# Side-chain replacements in a nanobody against a nucleoid-associated protein

The target was nucleoid-associated protein ENW23_12820 from Verrucomicrobiota: MSSLGKLVKQATRIQRQMEAVQEQLANLTVEASSGGGVVKAVAKCNGTLLSIKIDPQVINPSEPQLLEDLVLAAVNAVLEKASEVSKAEMAKVTGGLPFPGLM

The starting nanobody, numbered sequentially along its chain, was: ELQLVESGGGLVQAGGSLTVSCAASGFPFSALVLGWSRQAPGKERELVAYITYDGRTNYEDTVKGRFTISRDNAKNTLYLQMNSLKPEDTAMYYCARVSPVTYRPTYWGQGTQVTVSG

The two are predicted to dock like this:
């Protein structure tokens, strides 16, 4: 009872700490850009995109592939930053051990 | 519509240096990832260098240390400084637009011929 009970209590405490970190991550934002600033993306560190701003100079109906690539580049960059913050905050709770669903 | 116009090619002796230039128009220059591709006779076109809008560079191993890519956003001009040239560097050199996602060329200019003798 005592060894198994301690393990269950420890797992429950870690789960509550992970839930608190997930709530914290939803309140943290990161931003990134592409094209030297012509497309800017903002995301929550839980992975939700908040905004994309596009400089009208790069909106050209004759060249939609360029705009699409710039948007993709900005979105990929901001999601990578969000992932880096998420991993760093979760590592503080887990002592660096990966948990399923964290990744 | 994006236009890329190369210049500065020519004949140079082995061991020599040459700079080629690319004037870009029709799209905001500072937002582009740009590069240089080359095509030797009988060979496929290959990207030898690129530079991002924030100045990060990448080079093929065969030119690393000898070629320098740079950009001047105020002049809308891309450069390739080629030093220690070898006969195998003989090729048509093309200014290229490079995808900021795949880092592969998506559009080329008409090219400028570089011929290395000796």
């Amino acid at each position: 009872m005592s060894s198994l009970g301690k393990l269950v209590k420890q797992a429950t405490r870690i789960q509550r700490q992970m839930e608190a970190v997930q709530e914290q991550l939803a309140n943290l934002t990161v931003e990134a850009s592409s094209g030297g600033g012509v497309v800017k993306a903002v995301a929550k560190c839980n992975g939700t995109l908040l905004s994309i701003k596009i400089d009208p100079q790069v909106i050209n109906p004759s060249e939609p592939q360029l705009l699409e690539d710039l948007v993709l580049a900005a979105v990929n960059a901001v999601l990578e930053k969000a992932s880096e913050v998420s991993k760093a905050e979760m590592a503080k709770v887990t002592g660096g051990l990966p948990f399923p669903g964290l990744m | 519509e994006l236009q890329l116009v190369e210049s500065g090619g020519g004949l140079v002796q082995a061991g020599g240096s040459l700079t080629v230039s690319c004037a870009a128009s029709g799209f905001p220059f500072s937002a582009l990832v740009l590069g240089w591709s080359r095509q030797a006779p009988g060979k496929e076109r290959e990207l030898v260098a690129y530079i991002t809008y924030d100045g990060r560079t990448n080079y093929e191993d065969t030119v690393k240390g000898r070629f320098t890519i740079s950009r001047d956003n105020a002049k809308n001009t891309l450069y390739l400084q080629m030093n220690s040239l070898k006969p195998e560097d003989t090729a048509m050199y093309y200014c290229a637009r490079v995808s900021p996602v795949t880092y592969r060329p998506t559009y080329w200019g008409q090219g400028t011929q570089v011929t290395v003798s000796g």

All structures were computer models, and every effect on binding was predicted from them rather than measured.

Candidate 1. Leu32Gln replaced a leucine in the binder's CDR1 that only grazed target Leu66. With this replacement introduced, binding was predicted to weaken sharply. No reliable binding pose emerged, perhaps because a polar amide was a poor neighbour for the target's leucine.

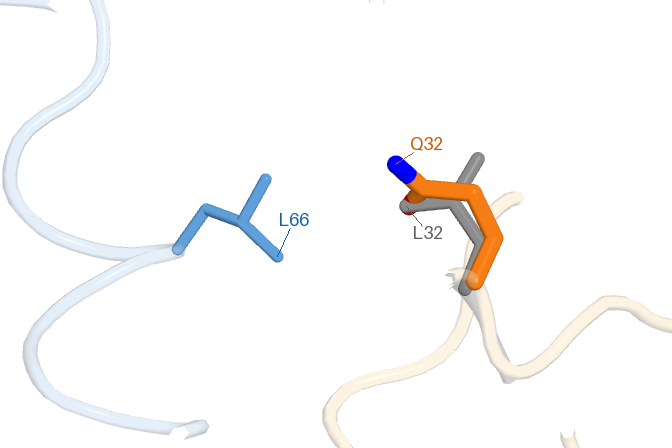
Leu32Gln beside target Leu66, with the old side chain gray, the new one orange and the target blue. In every panel, a dashed line is a polar contact in that particular model; the text goes by what most predictions agree on, which may be fewer bonds.

Candidate 2. Leu32Trp put a large aromatic ring at the same marginal contact with target Leu66. In silico, it lowered affinity greatly. The nanobody could not be placed with confidence, and the position may have lacked room for an indole.

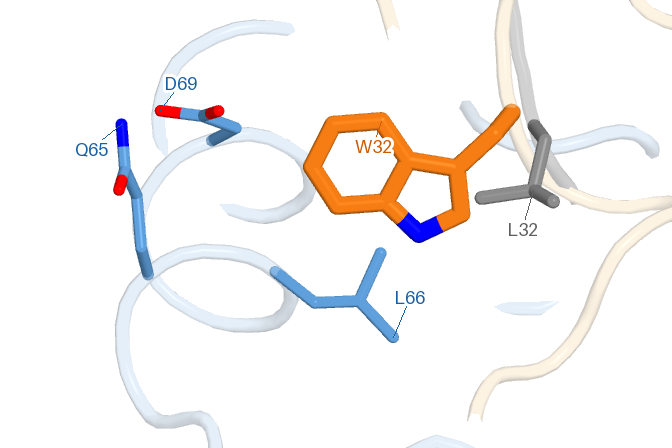
Leu32Trp with target Gln65, Leu66 and Asp69.

Candidate 3. Tyr53Leu removed a CDR2 ring that rested on target Ser34 and Gly35. The binder bearing it was predicted to stick far worse than the best design so far, still the starting sequence. Its pose was uncertain. Glycine leaves the backbone exposed, and a flat ring probably covered that surface better than a branched side chain.

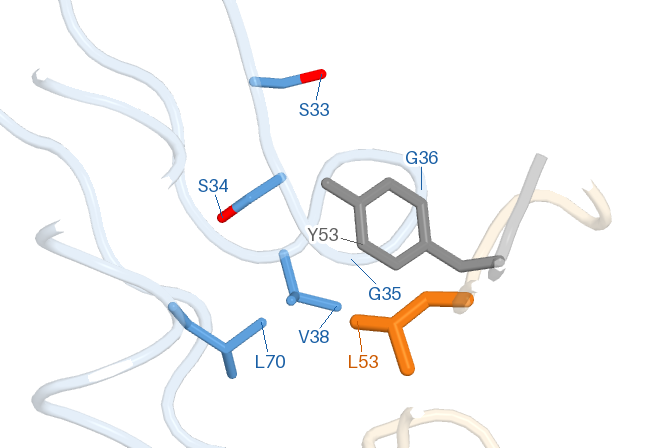
Tyr53Leu near target Ser34, Gly35 and Gly36.

Candidate 4. Arg97Trp and Val101Tyr changed CDR3, where the arginine formed a salt bridge with target Glu63 and touched Leu66, and the valine lay against target Asp69, Leu72 and Ala73. Bearing both, the binder was expected to bind much less strongly. No dependable complex resulted, and either bulky ring could have crowded the target's helix.

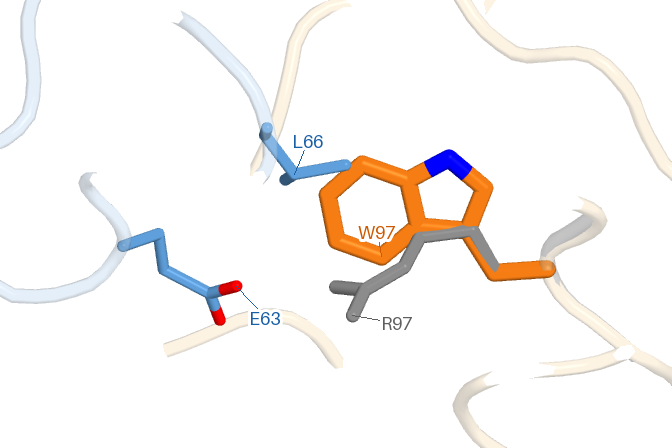
Arg97Trp, overlaid on the earlier pose, with target Glu63 and Leu66.

Candidate 5. Ala31Trp enlarged a CDR1 residue nestled against target Gly35 and Val38. Carrying it, the binder was computed to bind far worse than the best design so far. Its placement was unresolved, suggesting that a space suited to a methyl group could not hold tryptophan.

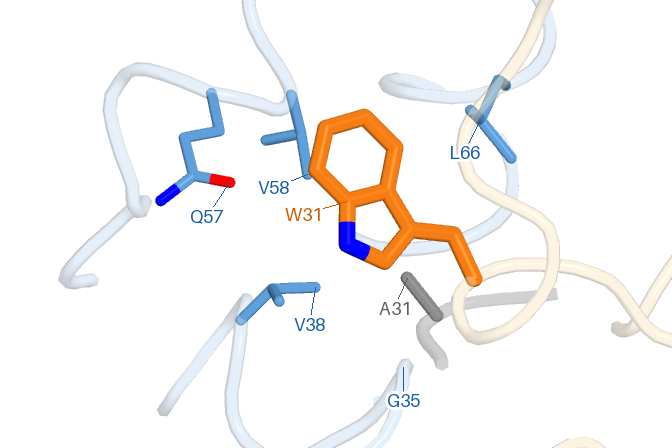
Ala31Trp among target Gly35, Val38, Gln57 and Val58.

Candidate 6. Tyr53Gln removed the binder's ring from target Ser34 and Gly35, while Ser99Lys lengthened a CDR3 residue that brushed target Asp69. With both introduced, predicted binding weakened severely, and no trustworthy pose remained. Loss of the ring may have sufficed, as in candidate 3, but the lysine's effect could not be separated.

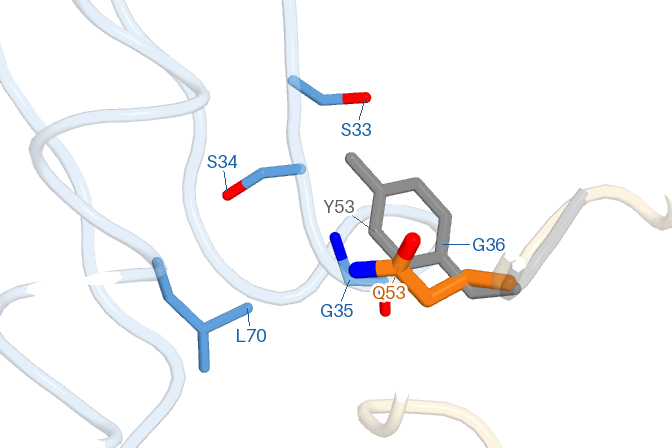
Tyr53Gln, overlaid on the earlier pose, near target Ser34 and Gly35.

Candidate 7. Gly26Asn altered a CDR1 glycine just within reach of target Asn60, and Pro100Val a CDR3 proline seated on target Asp69 and Ala73. In silico, the pair cut affinity steeply. There was no convincing interface to inspect. Glycine and proline both shape loops, so either replacement might have distorted the binder's backbone.

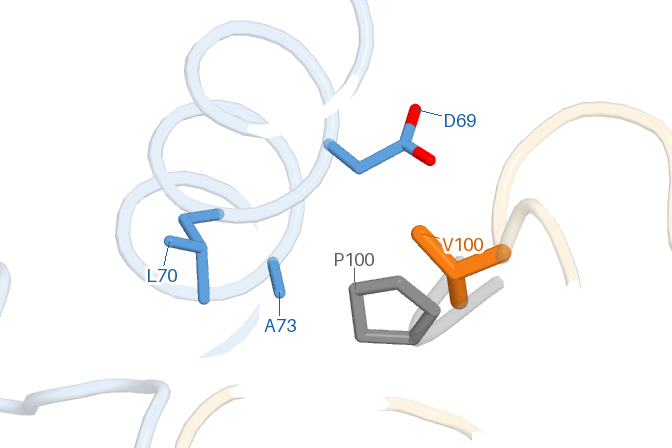
Pro100Val facing target Asp69, Leu70 and Ala73.

Candidate 8. Arg97Leu exchanged the binder arginine that paired with target Glu63 and touched Leu66 for an uncharged side chain. This binder was predicted to stick better than the best design so far and was carried forward. Leu97 lost the salt bridge but stayed against target Leu66. Elsewhere, binder Gly26 gained a backbone hydrogen bond to target Asn60, and binder Phe27 and Leu32 settled against target Glu63 and Leu66, respectively. The closer CDR1 fit plausibly outweighed the lost charge pair.

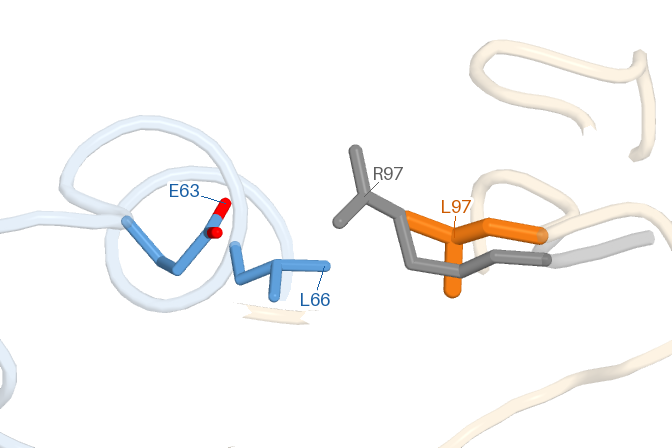
Arg97Leu with target Glu63 and Leu66.

Candidate 9. Pro28Trp replaced a CDR1 proline that now leaned on target Gln57 and Val58. Bearing it, the binder was expected to bind far less strongly. No clear pose was found, possibly because the loop needed proline's rigidity or compactness.

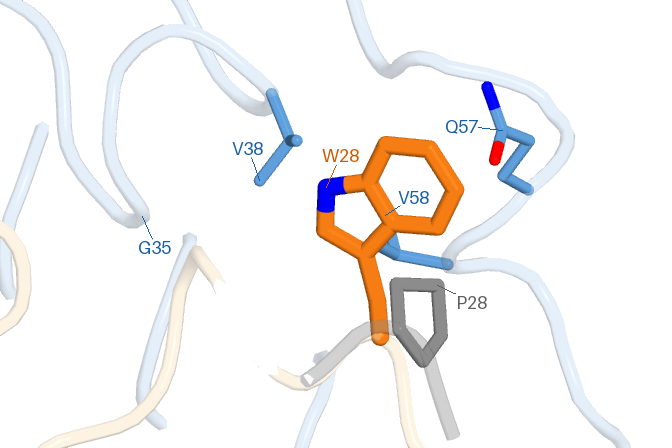
Pro28Trp, overlaid on the earlier pose, near target Gln57 and Val58.

Candidate 10. Leu97Arg restored the binder's arginine beside target Leu66, and Val101Asn put an amide where valine had met target Asp69, Leu72 and Ala73. Carrying both, the binder was computed to bind better than the best design so far, and it took that place. Asn101 hydrogen-bonded to the backbone of target Asp69 and Ala73 while touching Leu72 and Ala73. Arg97 still met target Leu66 but now formed its salt bridge with Asp69. Binder Glu1 reached target Glu63, and the CDR1 gains of candidate 8 disappeared. Only Val101Asn now differed from the start, so it accounted for the net improvement, probably through its hydrogen bonds.

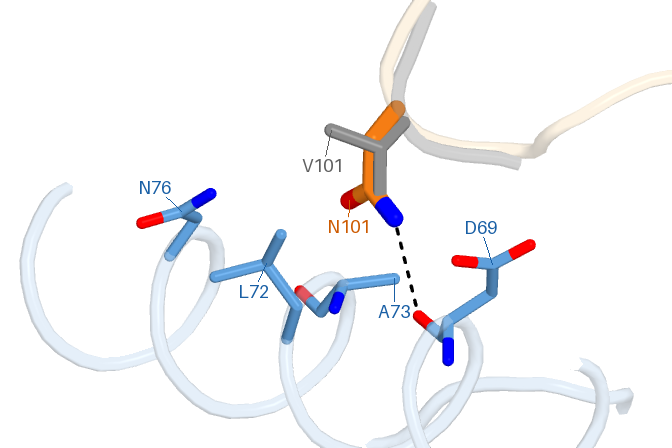
Val101Asn with target Asp69, Leu72, Ala73 and Asn76.

Candidate 11. Pro28Ser and Pro100Ile removed two binder prolines, the first against target Gln57 and Val58, the second against target Asp69 and Ala73. With these introduced, binding was predicted to weaken greatly. The complex could not be modelled reliably, and either loop may have lost its shape.

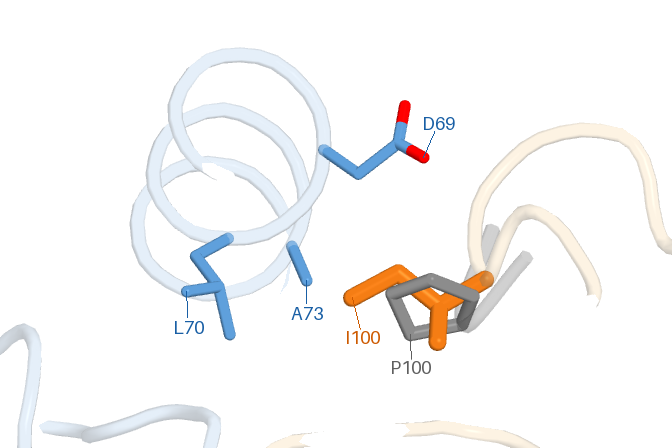
Pro100Ile beside target Asp69, Leu70 and Ala73.

Candidate 12. Phe27Tyr added a hydroxyl to the CDR1 ring lying among target Val58, Leu66 and Leu70. In silico, it left affinity about the same, and it was not kept. The tyrosine touched target Val58 and Leu66 and hydrogen-bonded to the Val58 backbone, but no longer met Leu70. Binder Glu1 and Ala31 also lost their respective contacts with target Glu63 and Val38, so gains and losses apparently cancelled.

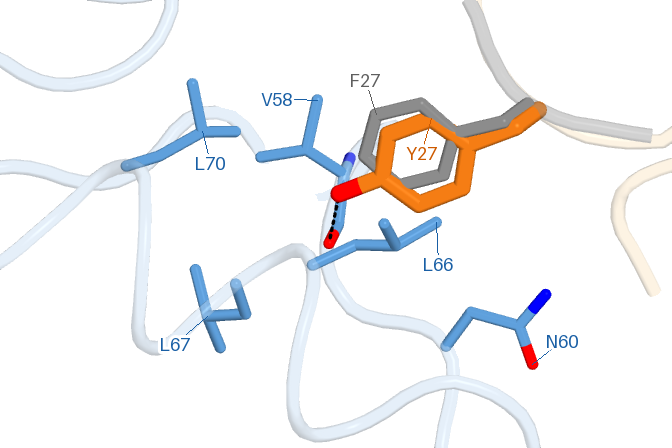
Phe27Tyr among target Val58, Leu66 and Leu70.

Candidate 13. Tyr53Met swapped the binder's ring on target Ser34 and Gly35 for a flexible thioether. This binder was predicted to stick much worse than the best design so far. It had no well-defined pose, again suggesting that hydrophobicity alone could not stand in for a flat ring.

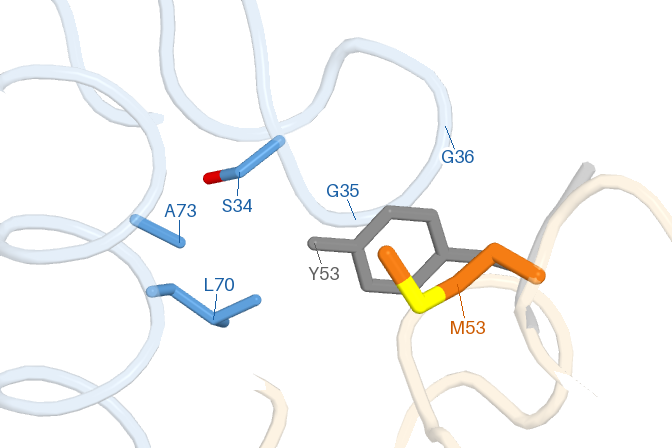
Tyr53Met near target Ser34, Gly35 and Leu70.

Candidate 14. Arg97Glu reversed the binder's charge next to target Asp69 and Leu66, and Asn101Gly deleted the amide bonded to the target backbone at Asp69 and Ala73. Bearing both, the binder was expected to bind far less strongly. Its position was left in doubt. Repulsion from target Asp69 and lost hydrogen bonds were both plausible causes.

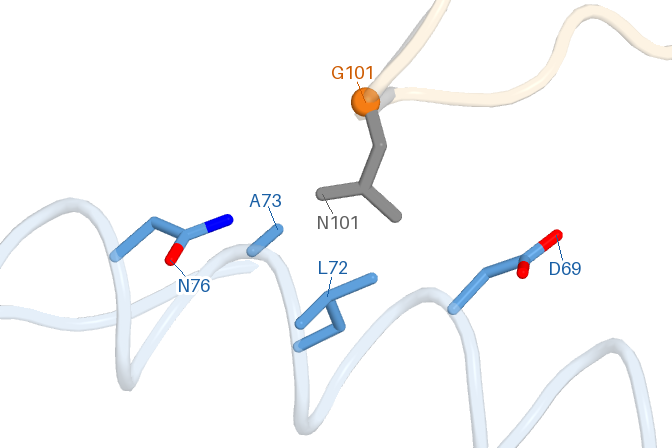
Asn101Gly, overlaid on the earlier pose, with target Asp69, Leu72 and Ala73.

Candidate 15. Tyr53Thr shortened the binder residue covering target Ser34 and Gly35, while Asn101Tyr enlarged the one beside target Asp69, Leu72 and Ala73. Carrying them, the binder was computed to bind much worse than the best design so far. No credible arrangement emerged, which could have reflected the missing CDR2 ring, the missing CDR3 amide or both.

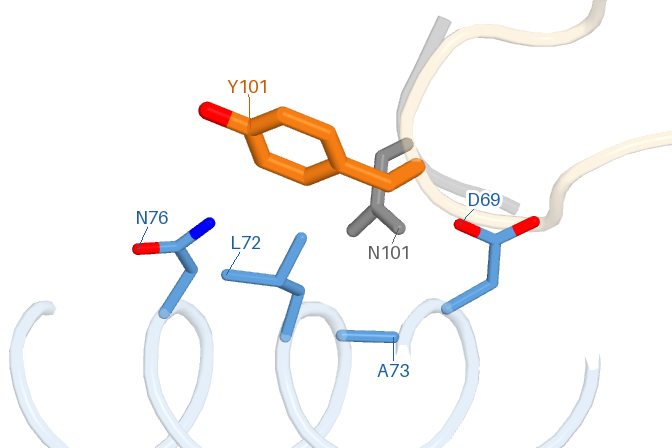
Asn101Tyr facing target Asp69, Leu72, Ala73 and Asn76.

Candidate 16. Pro28Ser replaced the binder proline on target Gln57 and Val58, and Arg97Tyr the arginine engaging target Leu66 and Asp69. With the pair introduced, predicted binding fell sharply, leaving no secure pose. A looser CDR1 or an ill-fitting ring in CDR3 might have been responsible, but neither replacement was tested alone.

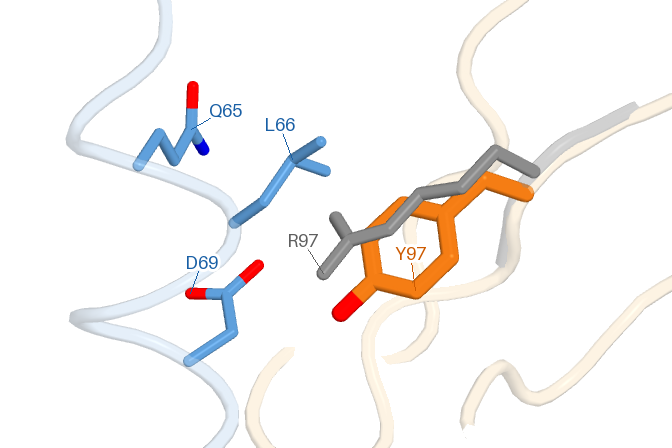
Arg97Tyr, overlaid on the earlier pose, near target Gln65, Leu66 and Asp69.

Candidate 17. Tyr53Trp broadened the binder's ring on target Ser34 and Gly35, and Ser99Asn changed the serine that skimmed target Asp69. In silico, the pair raised affinity, and both were kept. Trp53 retained the tyrosine's contacts and extended to target Gly36 and Leu70, whereas Asn99 still only brushed Asp69. Binder Leu2 lost contact with target Leu66, and binder Arg97 fitted less closely against target Asp69, though their salt bridge survived. The wider ring was the likelier source of the gain, but no candidate isolated it.

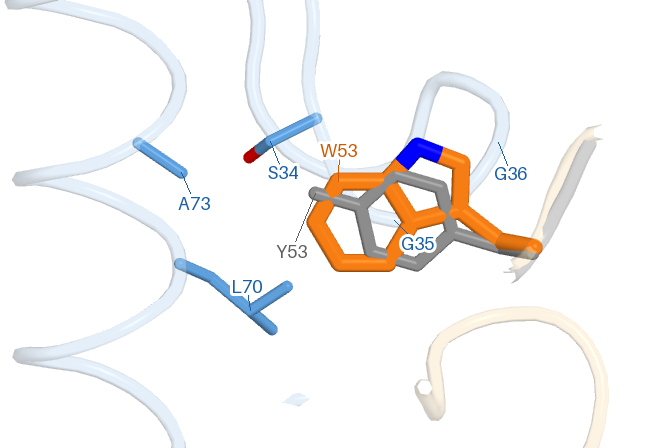
Tyr53Trp with target Ser34, Gly35, Gly36 and Leu70.

Candidate 17 was the best design overall. It differed from the start by Tyr53Trp, Ser99Asn and Val101Asn, and was predicted to bind far better.

Its sequence was: ELQLVESGGGLVQAGGSLTVSCAASGFPFSALVLGWSRQAPGKERELVAYITWDGRTNYEDTVKGRFTISRDNAKNTLYLQMNSLKPEDTAMYYCARVNPNTYRPTYWGQGTQVTVSG

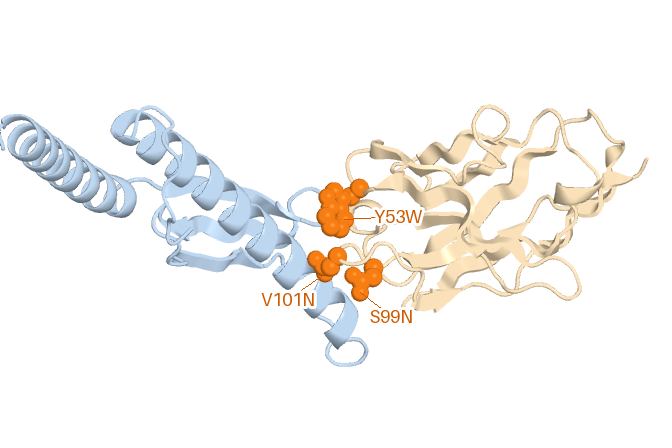
The final complex, with the target pale blue, the binder pale orange and the side chains that differ from the start as orange spheres.

Against this target, the predictions favored a broad aromatic ring at binder position 53, covering target Ser34 to Gly36 and reaching Leu70, and an asparagine at binder position 101 that hydrogen-bonded to the backbone of the target's helix. Binder position 97 suited an aliphatic stretch against target Leu66, supplied by leucine or arginine. Leucine did better alongside Val101 and was never tried with Asn101. The binder's Phe27 covered the hydrophobic patch of target Val58, Leu66 and Leu70, where tyrosine offered no advantage.

The predictions also favored keeping the binder's small Ala31, aliphatic Leu32 and prolines at 28 and 100. They argued against non-aromatic residues at binder position 53, tryptophan at 28, 31 or 32, and glutamine at 32. More tentatively, because these appeared only in paired replacements, they disfavored aromatic or acidic residues at 97, branched residues at 100, and glycine or tyrosine at 101.